The target is a CDI immunity protein domain-containing protein from Paracoccus alcaliphilus.

Target sequence: MNHQRISLPDHLHPVETYFNWISSDDLLRALENFSSGRGFNIEDNTCSFPSDIAEDEGISEDTVDYIEFWSYSGNEEVRVGFDSFEDIIMQISHIEIEKTPENAKLIGDLVKKITSHLKRNA

Starting antibody Fv, numbered sequentially along each chain: VH: EVKLVESGGGLVQPGGSLRLSCATSGFIISRSIMAWVRQPPGKALEWLAFIIDLGGTETTDYSASVKGRFTISRDNSQSILYLQMNTLRAEDSATYYCARNRKGSLSEFYWGQGTLVTVSA VL: QVLMTQTPLSLPVSLGDQASISCRSSQSLSYGYSKNNLEWYLQKPGQSPKLLIYKASNLASGVPDRFSGSGSGTDFTLKISRVEAEDLGVYYCFQALNGPMTFGGGTKLEIK

Predicted complex (target, then binder):
């Protein structure tokens, strides 16, 4: 189901698909992982944080300054810098809070943790 | 460093079976797209099969030339990729390579040195 | 199944020549937002294949800029502006848009 959370330029299509098609329950799980510096994968779409990329490529985490979105069925990848990722998360969080106001405090706390984690590793 | 080492090749009669192993290190096999590719002597490369975990579901696919006869699998705890080859034919004679497929621009297609399979009557 | 046809099968050159290799697919290698899902590989004698170009025109890390790729849809071209000895070997195009994945038949770049 398309949850219509965000509209992005064509070159960010895997990011738009990820956040528009992820369920509200899985979005909370994704935000929890993001707050701990880990990605979250849904079906054939992946979101990989610097720690995931470092493990997969056998490189140091501090050499990775982006978050990667990849679609297997689309054979399409995009790298998102930390500032752009934070902006996207802020937009997603505002829309999700409107849809699920009972989760507003939880989402707000998770977004603060995500921002803090990315800043500490930037 | 990424390493892939194939083993289990040899001489086998038509109709026989063989199991190839690929020992891997330097990356997380369960998070990788793993594949088998072969090259008959003096011939082009032929992709055979791949295995990937998509959202907790293990997905496999096969080329038409081996579907129904070959099975790709892996042991994630031991970091080993397998190819079970049944009902072997003379045209299956080739060097068999284990590979880690690309996932994005940072992920390279890494190959082993290969293991030779000869199917002859 | 997507059929990949390479021409020529053998390309004799002198060092310093420009070389051009063609790859044609039986189906478009573009789907939705994913465009030009064509890769080029070089297999040097006694070595495993190495990626040169992905998404038809993007140079892989560490590949010299004398290599270039172009094309879209079903027709793709790899060019080498000045052939060097290290460029000799067999070139393959490859598609992975959907399984089964397929390689072209190869083009052997060799000295005249």
């Amino acid at each position: 189901m398309n949850h219509q959370r965000i509209s992005l330029p064509d070159h960010l299509h895997p990011v738009e698909t990820y956040f528009n098609w992820i369920s509200s329950d899985d979005l909370l799980r994704a935000l929890e992982n993001f707050s701990s510096g880990r990605g979250f994968n849904i079906e054939d779409n992946t979101c990989s944080f610097p720690s995931d990329i470092a493990e997969d490529e056998g490189i140091s985490e501090d050499t990775v300054d982006y978050i990667e979105f990849w679609s297997y069925s689309g054979n399409e990848e995009v790298r998102v810098g930390f500032d752009s990722f934070e902006d996207i998360i802020m937009q997603i969080s505002h829309i999700e809070i409107e849809k699920t106001p009972e989760n507003a405090k939880l989402i707000g706390d998770l977004v603060k943790k995500i921002t803090s984690h990315l800043k500490r590793n930037a | 460093e990424v390493k892939l080492v194939e083993s289990g090749g040899g001489l086998v009669q038509p109709g026989g079976s063989l199991r190839l192993s690929c020992a891997t290190s330097g990356f997380i096999i369960s998070r990788s797209i793993m594949a088998w590719v072969r090259q008959p002597p003096g011939k082009a490369l032929e992709w055979l099969a791949f295995i990937i975990d998509l959202g907790g579901t293990e997905t496999t696919d096969y080329s038409a030339s081996v579907k129904g006869r070959f099975t790709i699998s892996r042991d994630n705890s031991q970091s080993i990729l397998y190819l079970q080859m049944n009902t072997l034919r003379a045209e299956d004679s080739a060097t068999y390579y284990c590979a880690r497929n690309r996932k994005g621009s940072l992920s390279e297609f890494y190959w082993g040195q290969g293991t030779l399979v000869t199917v002859s009557a | 199944q997507v059929l990949m046809t390479q021409t020529p099968l053998s390309l004799p050159v002198s060092l310093g020549d420009q070389a051009s290799i063609s790859c044609r697919s039986s189906q478009s290698l573009s789907y939705g937002y994913s465009k030009n899902n064509l890769e080029w590989y070089l297999q040097k004698p006694g070595q495993s294949p190495k990626l040169l170009i992905y998404k038809a025109s993007n140079l892989a890390s560490g590949v010299p800029d004398r290599f270039s790729g172009s094309g879209s849809g079903t027709d793709f071209t790899l060019k080498i502006s000045r052939v060097e000895a290290e460029d000799l070997g067999v070139y393959y195009c490859f598609q992975a848009l959907n399984g089964p994945m397929t390689f072209g038949g190869g083009t052997k770049l060799e000295i005249k």

All structures and binding effects here are computed estimates that await experimental confirmation.

The first mutant has leucine in place of VH Lys103, which rests against target Trp70, and histidine in place of VL Asn37, which hydrogen-bonds to target Asn75. Its predicted affinity seems lower than that of the starting design, the initial reference. No reliable pose emerges, though disturbing the Asn75 bond is one plausible cost.

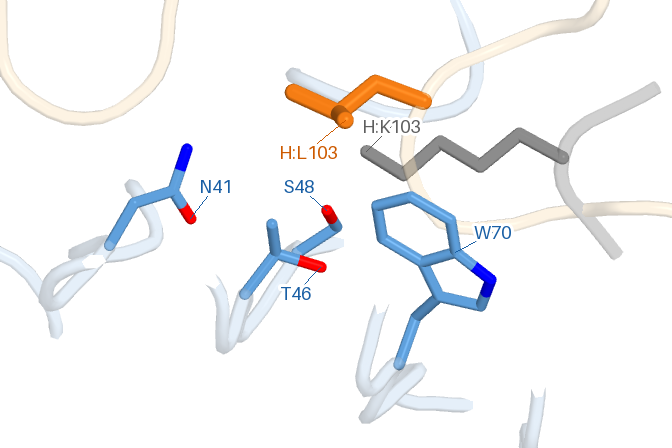
Leucine in place of VH Lys103, overlaid on the reference pose near target Trp70, with the old side chain gray, the new orange and target residues blue. Only one of the repeated predictions is pictured each time, with dashes for its possible hydrogen bonds; the discussion ignores those that don't recur across predictions.

Next come tyrosine in place of VH Gly104, which grazes target Glu68, Trp70 and Glu77, and arginine in place of VH Ser107, which grazes target Glu57. This mutant is predicted to engage the target less strongly than the reference. Its contacts are uncertain, but the larger side chains may crowd CDR-H3.

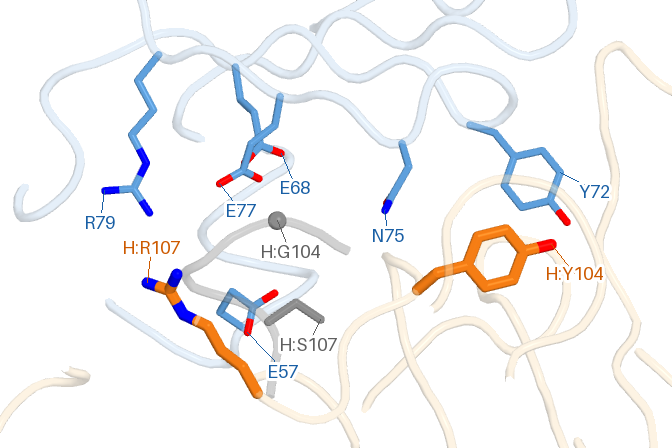
VH Tyr104 and Arg107, overlaid on the reference pose, with target Glu57, Glu68 and Glu77.

Proline in place of VH Arg31, which forms salt bridges with target Glu55 and Asp56, accompanies glycine in place of VH Ser107. For this mutant, computed affinity declines. The pose is unresolved, but proline cannot pair with those acids, a likely penalty.

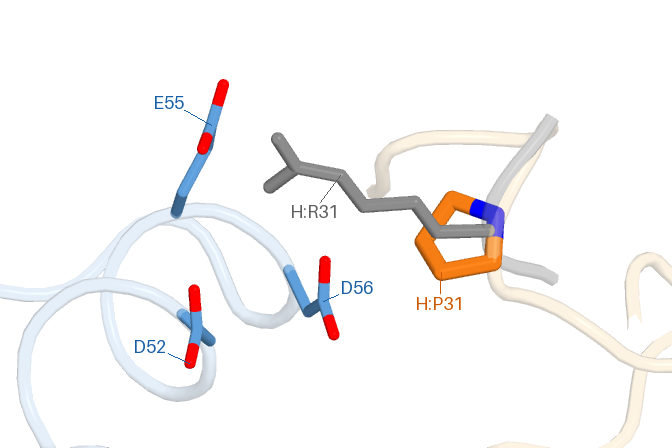
Proline in place of VH Arg31, with target Asp52, Glu55 and Asp56.

Asparagine in place of VH Leu54, which lies against target Asp44 and Tyr72, is paired with phenylalanine in place of VL Tyr33, which contacts target Asp10 and His13. Against the reference, the pair likely loses on predicted binding. Without a dependable structure, poorer nonpolar packing and the missing hydroxyl both remain possible causes.

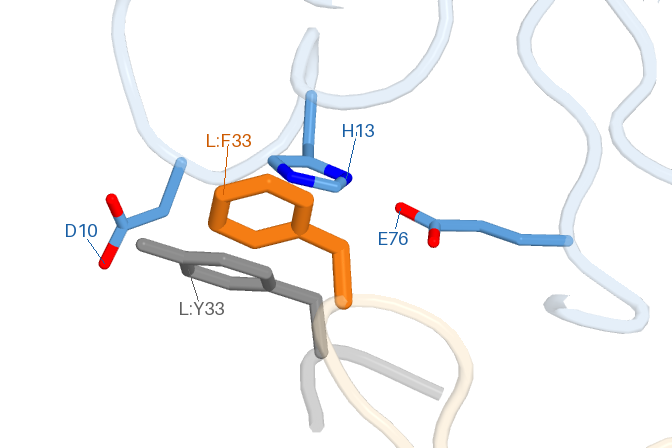
Phenylalanine in place of VL Tyr33, overlaid on the reference pose, with target Asp10 and His13.

The fifth mutant has leucine in place of VH Gly104, near target Trp70, and arginine in place of VL Asn37, the partner of target Asn75. With both present, binding is expected to decrease relative to the reference. The new side chains cannot be placed reliably, and either may be too large.

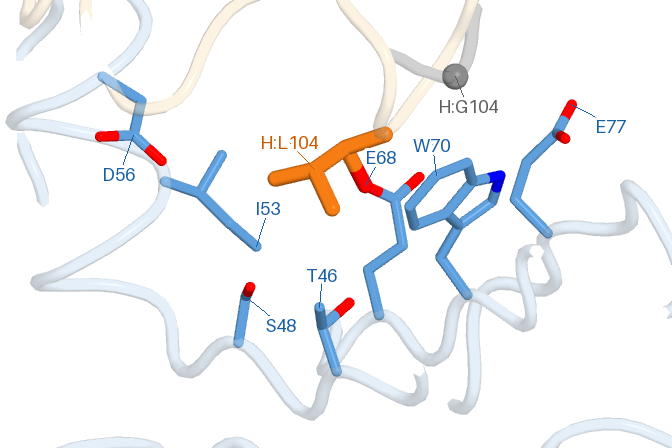
Leucine in place of VH Gly104, with target Glu68, Trp70 and Glu77.

Arginine in place of VH Leu54, beside target Asp44 and Tyr72, comes with lysine in place of VH Ser105, whose backbone and side chain hydrogen-bond to target Glu77. Modelled affinity appears lower than the reference's. The geometry is uncertain, but positive charge near acids may not repay the loss of fitted packing and hydrogen bonds.

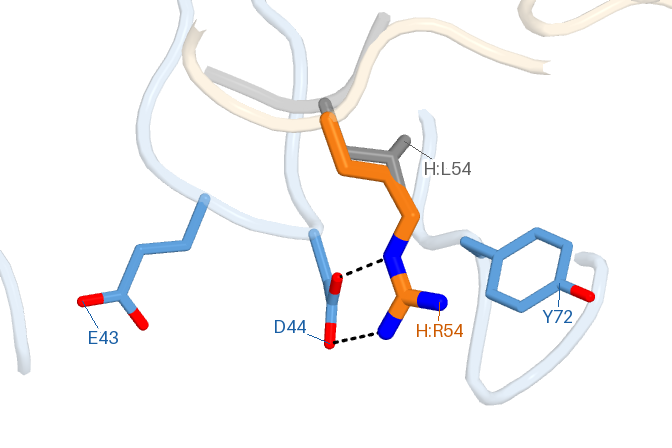
Arginine in place of VH Leu54, with target Glu43, Asp44 and Tyr72.

Another mutant has proline in place of VH Ile52, which contacts target Trp70 and Tyr72, and serine in place of VH Arg100, which bonds to the target's Asp56 backbone and Glu57 carboxylate. It is predicted to engage less strongly than the reference. No clear pose results; serine cannot keep the salt bridge, and proline may distort CDR-H2.

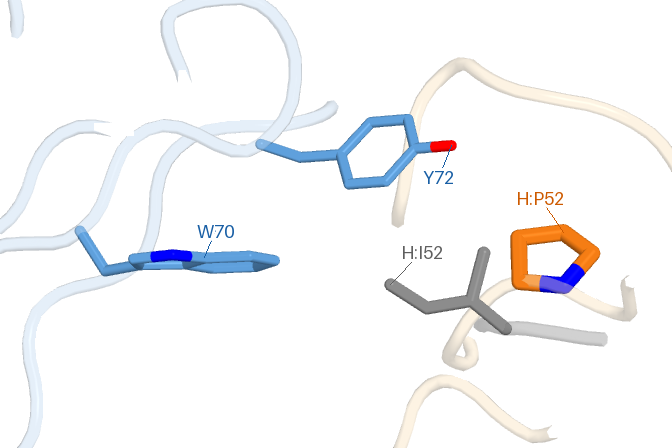
Proline in place of VH Ile52, overlaid on the reference pose, with target Trp70 and Tyr72.

Leucine in place of VH Ile28, which brushes target Glu55 and Asp56, joins isoleucine in place of VH Lys103, next to target Trp70. Here predicted affinity declines. The contacts are unresolved, although both mutants with an aliphatic residue at VH 103 fare worse, suggesting that lysine's charge or reach matters.

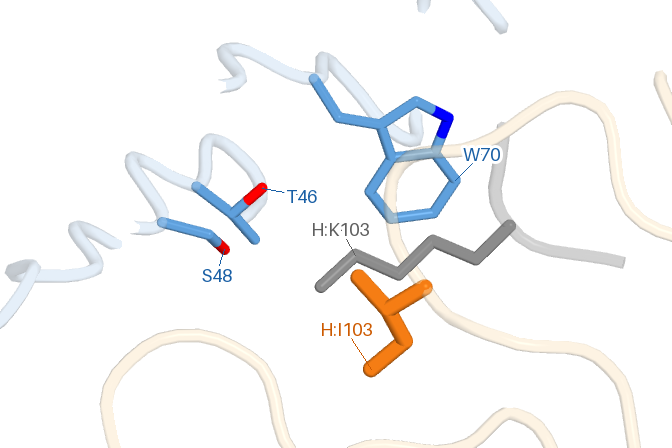
Isoleucine in place of VH Lys103, with target Thr46, Ser48 and Trp70.

The ninth mutant has tyrosine in place of VH Phe27, which skims target Glu55 and Asp56, and alanine in place of VH Gly55, which shares a backbone hydrogen bond with target Glu43. Against the reference, it likely loses on computed binding. No trustworthy pose shows why, but that bond may need a conformation that glycine adopts most easily.

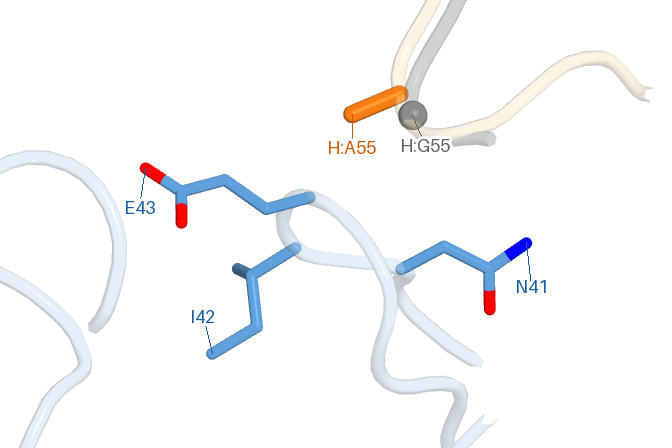
Alanine in place of VH Gly55, with target Asn41, Ile42 and Glu43.

Glycine in place of VL Asn37, the partner of target Asn75, is combined with glutamate in place of VL Ala96, which has no persistent target contact. With these mutations, binding is expected to fall below the reference's. The arrangement is uncertain, but glycine lacks the bonding amide, and the acidic target may repel glutamate.

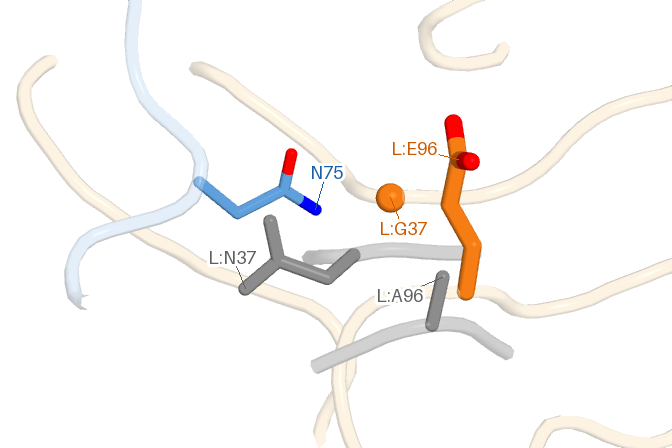
VL Gly37 and Glu96, with target Asn75.

Valine in place of VH Phe50, which leans on target Tyr72, accompanies glutamine in place of VL Tyr33, beside target Asp10 and His13. Predicted affinity seems lower than the reference's. Lost aromatic packing could be responsible, though no reliable structure supports this.

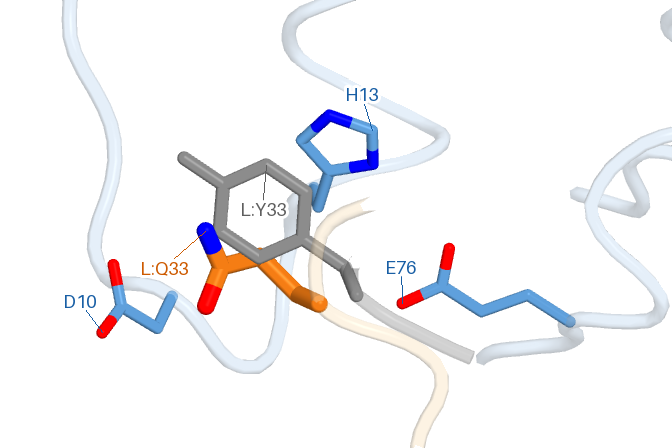
Glutamine in place of VL Tyr33, with target Asp10, His13 and Glu76.

The twelfth mutant has arginine in place of VL Tyr33, beside target Asp10 and His13, and phenylalanine in place of VL Met101, which lacks a stable target contact. It is predicted to engage more strongly than the reference, until now the starting design, and becomes the new reference. VL Arg33 forms a salt bridge with target Asp10 and both hydrogen-bonds to and rests against His13, while VL Phe101 only grazes target Tyr72. Charge pairing is the likelier explanation, although neither mutation is tested alone.

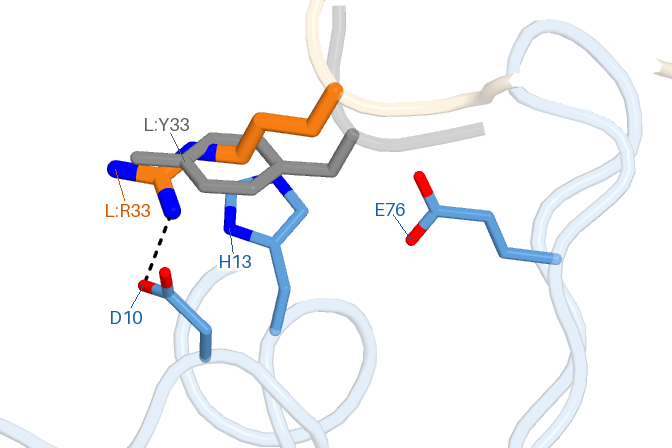
Arginine in place of VL Tyr33, with target Asp10, His13 and Glu76.

On this background come leucine in place of VH Glu108, which has no lasting target contact, and valine in place of VL Ala96, which brushes target Asn75. For this mutant, predicted affinity improves greatly, and both mutations are carried into the reference. Neither residue gains a contact, so local interactions do not explain the result. Elsewhere, VH Val2 meets target Glu57, VH Ile33 shifts from target Trp70 to Tyr72, VH Ile52 and Lys103 leave Trp70, and VH Arg102 approaches the like-charged target Arg79. Removing a negative charge may ease approach to the acidic surface, or the pair may reseat the loops.

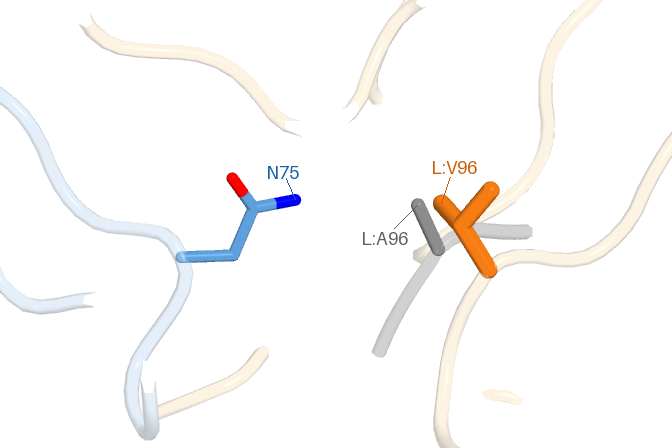
Valine in place of VL Ala96, with target Asn75.

The next mutant has threonine in place of VH Ile33, now against target Tyr72, and tyrosine in place of VH Gly104, whose backbone now hydrogen-bonds to target Trp70. Against the reference, it likely loses heavily on predicted binding. VH Thr33 makes no steady contact, whereas VH Tyr104 hydrogen-bonds to target Asn41 and lies against Thr46 and Trp70. VH Arg102 gains a salt bridge with target Glu77, but VH Lys103 loses its bonds to target Ser48 and Asp56, and VH Val2 leaves target Glu57. The ring may displace CDR-H3, and the lost isoleucine packing may add to the cost.

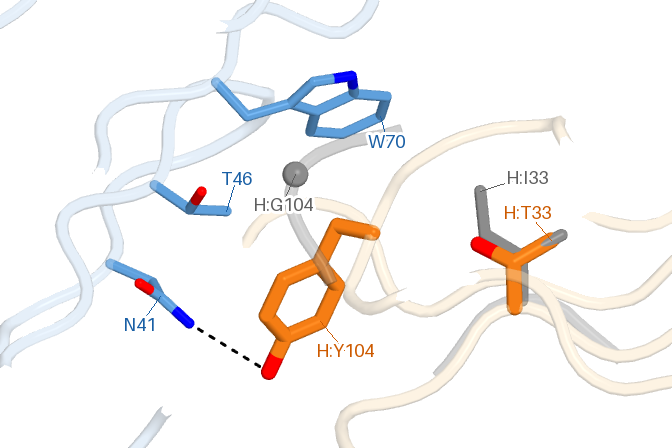
VH Tyr104 and Thr33, with the reference overlaid on the new pose, and target Asn41, Thr46 and Trp70.

The best design is the thirteenth mutant, which carries VH Leu108 and VL Arg33, Val96 and Phe101 and is predicted to bind far better than the start.

Final sequence: VH: EVKLVESGGGLVQPGGSLRLSCATSGFIISRSIMAWVRQPPGKALEWLAFIIDLGGTETTDYSASVKGRFTISRDNSQSILYLQMNTLRAEDSATYYCARNRKGSLSLFYWGQGTLVTVSA VL: QVLMTQTPLSLPVSLGDQASISCRSSQSLSYGRSKNNLEWYLQKPGQSPKLLIYKASNLASGVPDRFSGSGSGTDFTLKISRVEAEDLGVYYCFQVLNGPFTFGGGTKLEIK

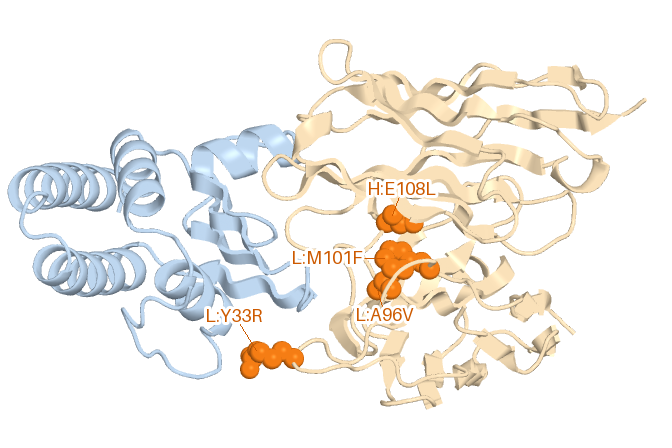
The final complex, with the target pale blue, the binder pale orange and the mutated side chains as orange spheres.

The predictions favor a binder that meets this target's acids with well-placed basic side chains: VH Arg31, Arg100 and Lys103 at target Glu55 to Glu57, and VL Arg33 at target Asp10 and Glu76. They also favor nonpolar VH Ile33, Ile52, Leu54 and Leu106 around target Tyr72, glycines at VH 55 and 104 for backbone hydrogen bonds, and the amide of VL Asn37 facing target Asn75. Nonpolar residues at VH 108 and VL 96 are favored as a pair, despite little direct contact. Because every mutant carries two mutations, the cautions are tentative: avoid bulk at VH 104, proline at contact positions, and trading established hydrogen bonds or salt bridges for size or charge alone.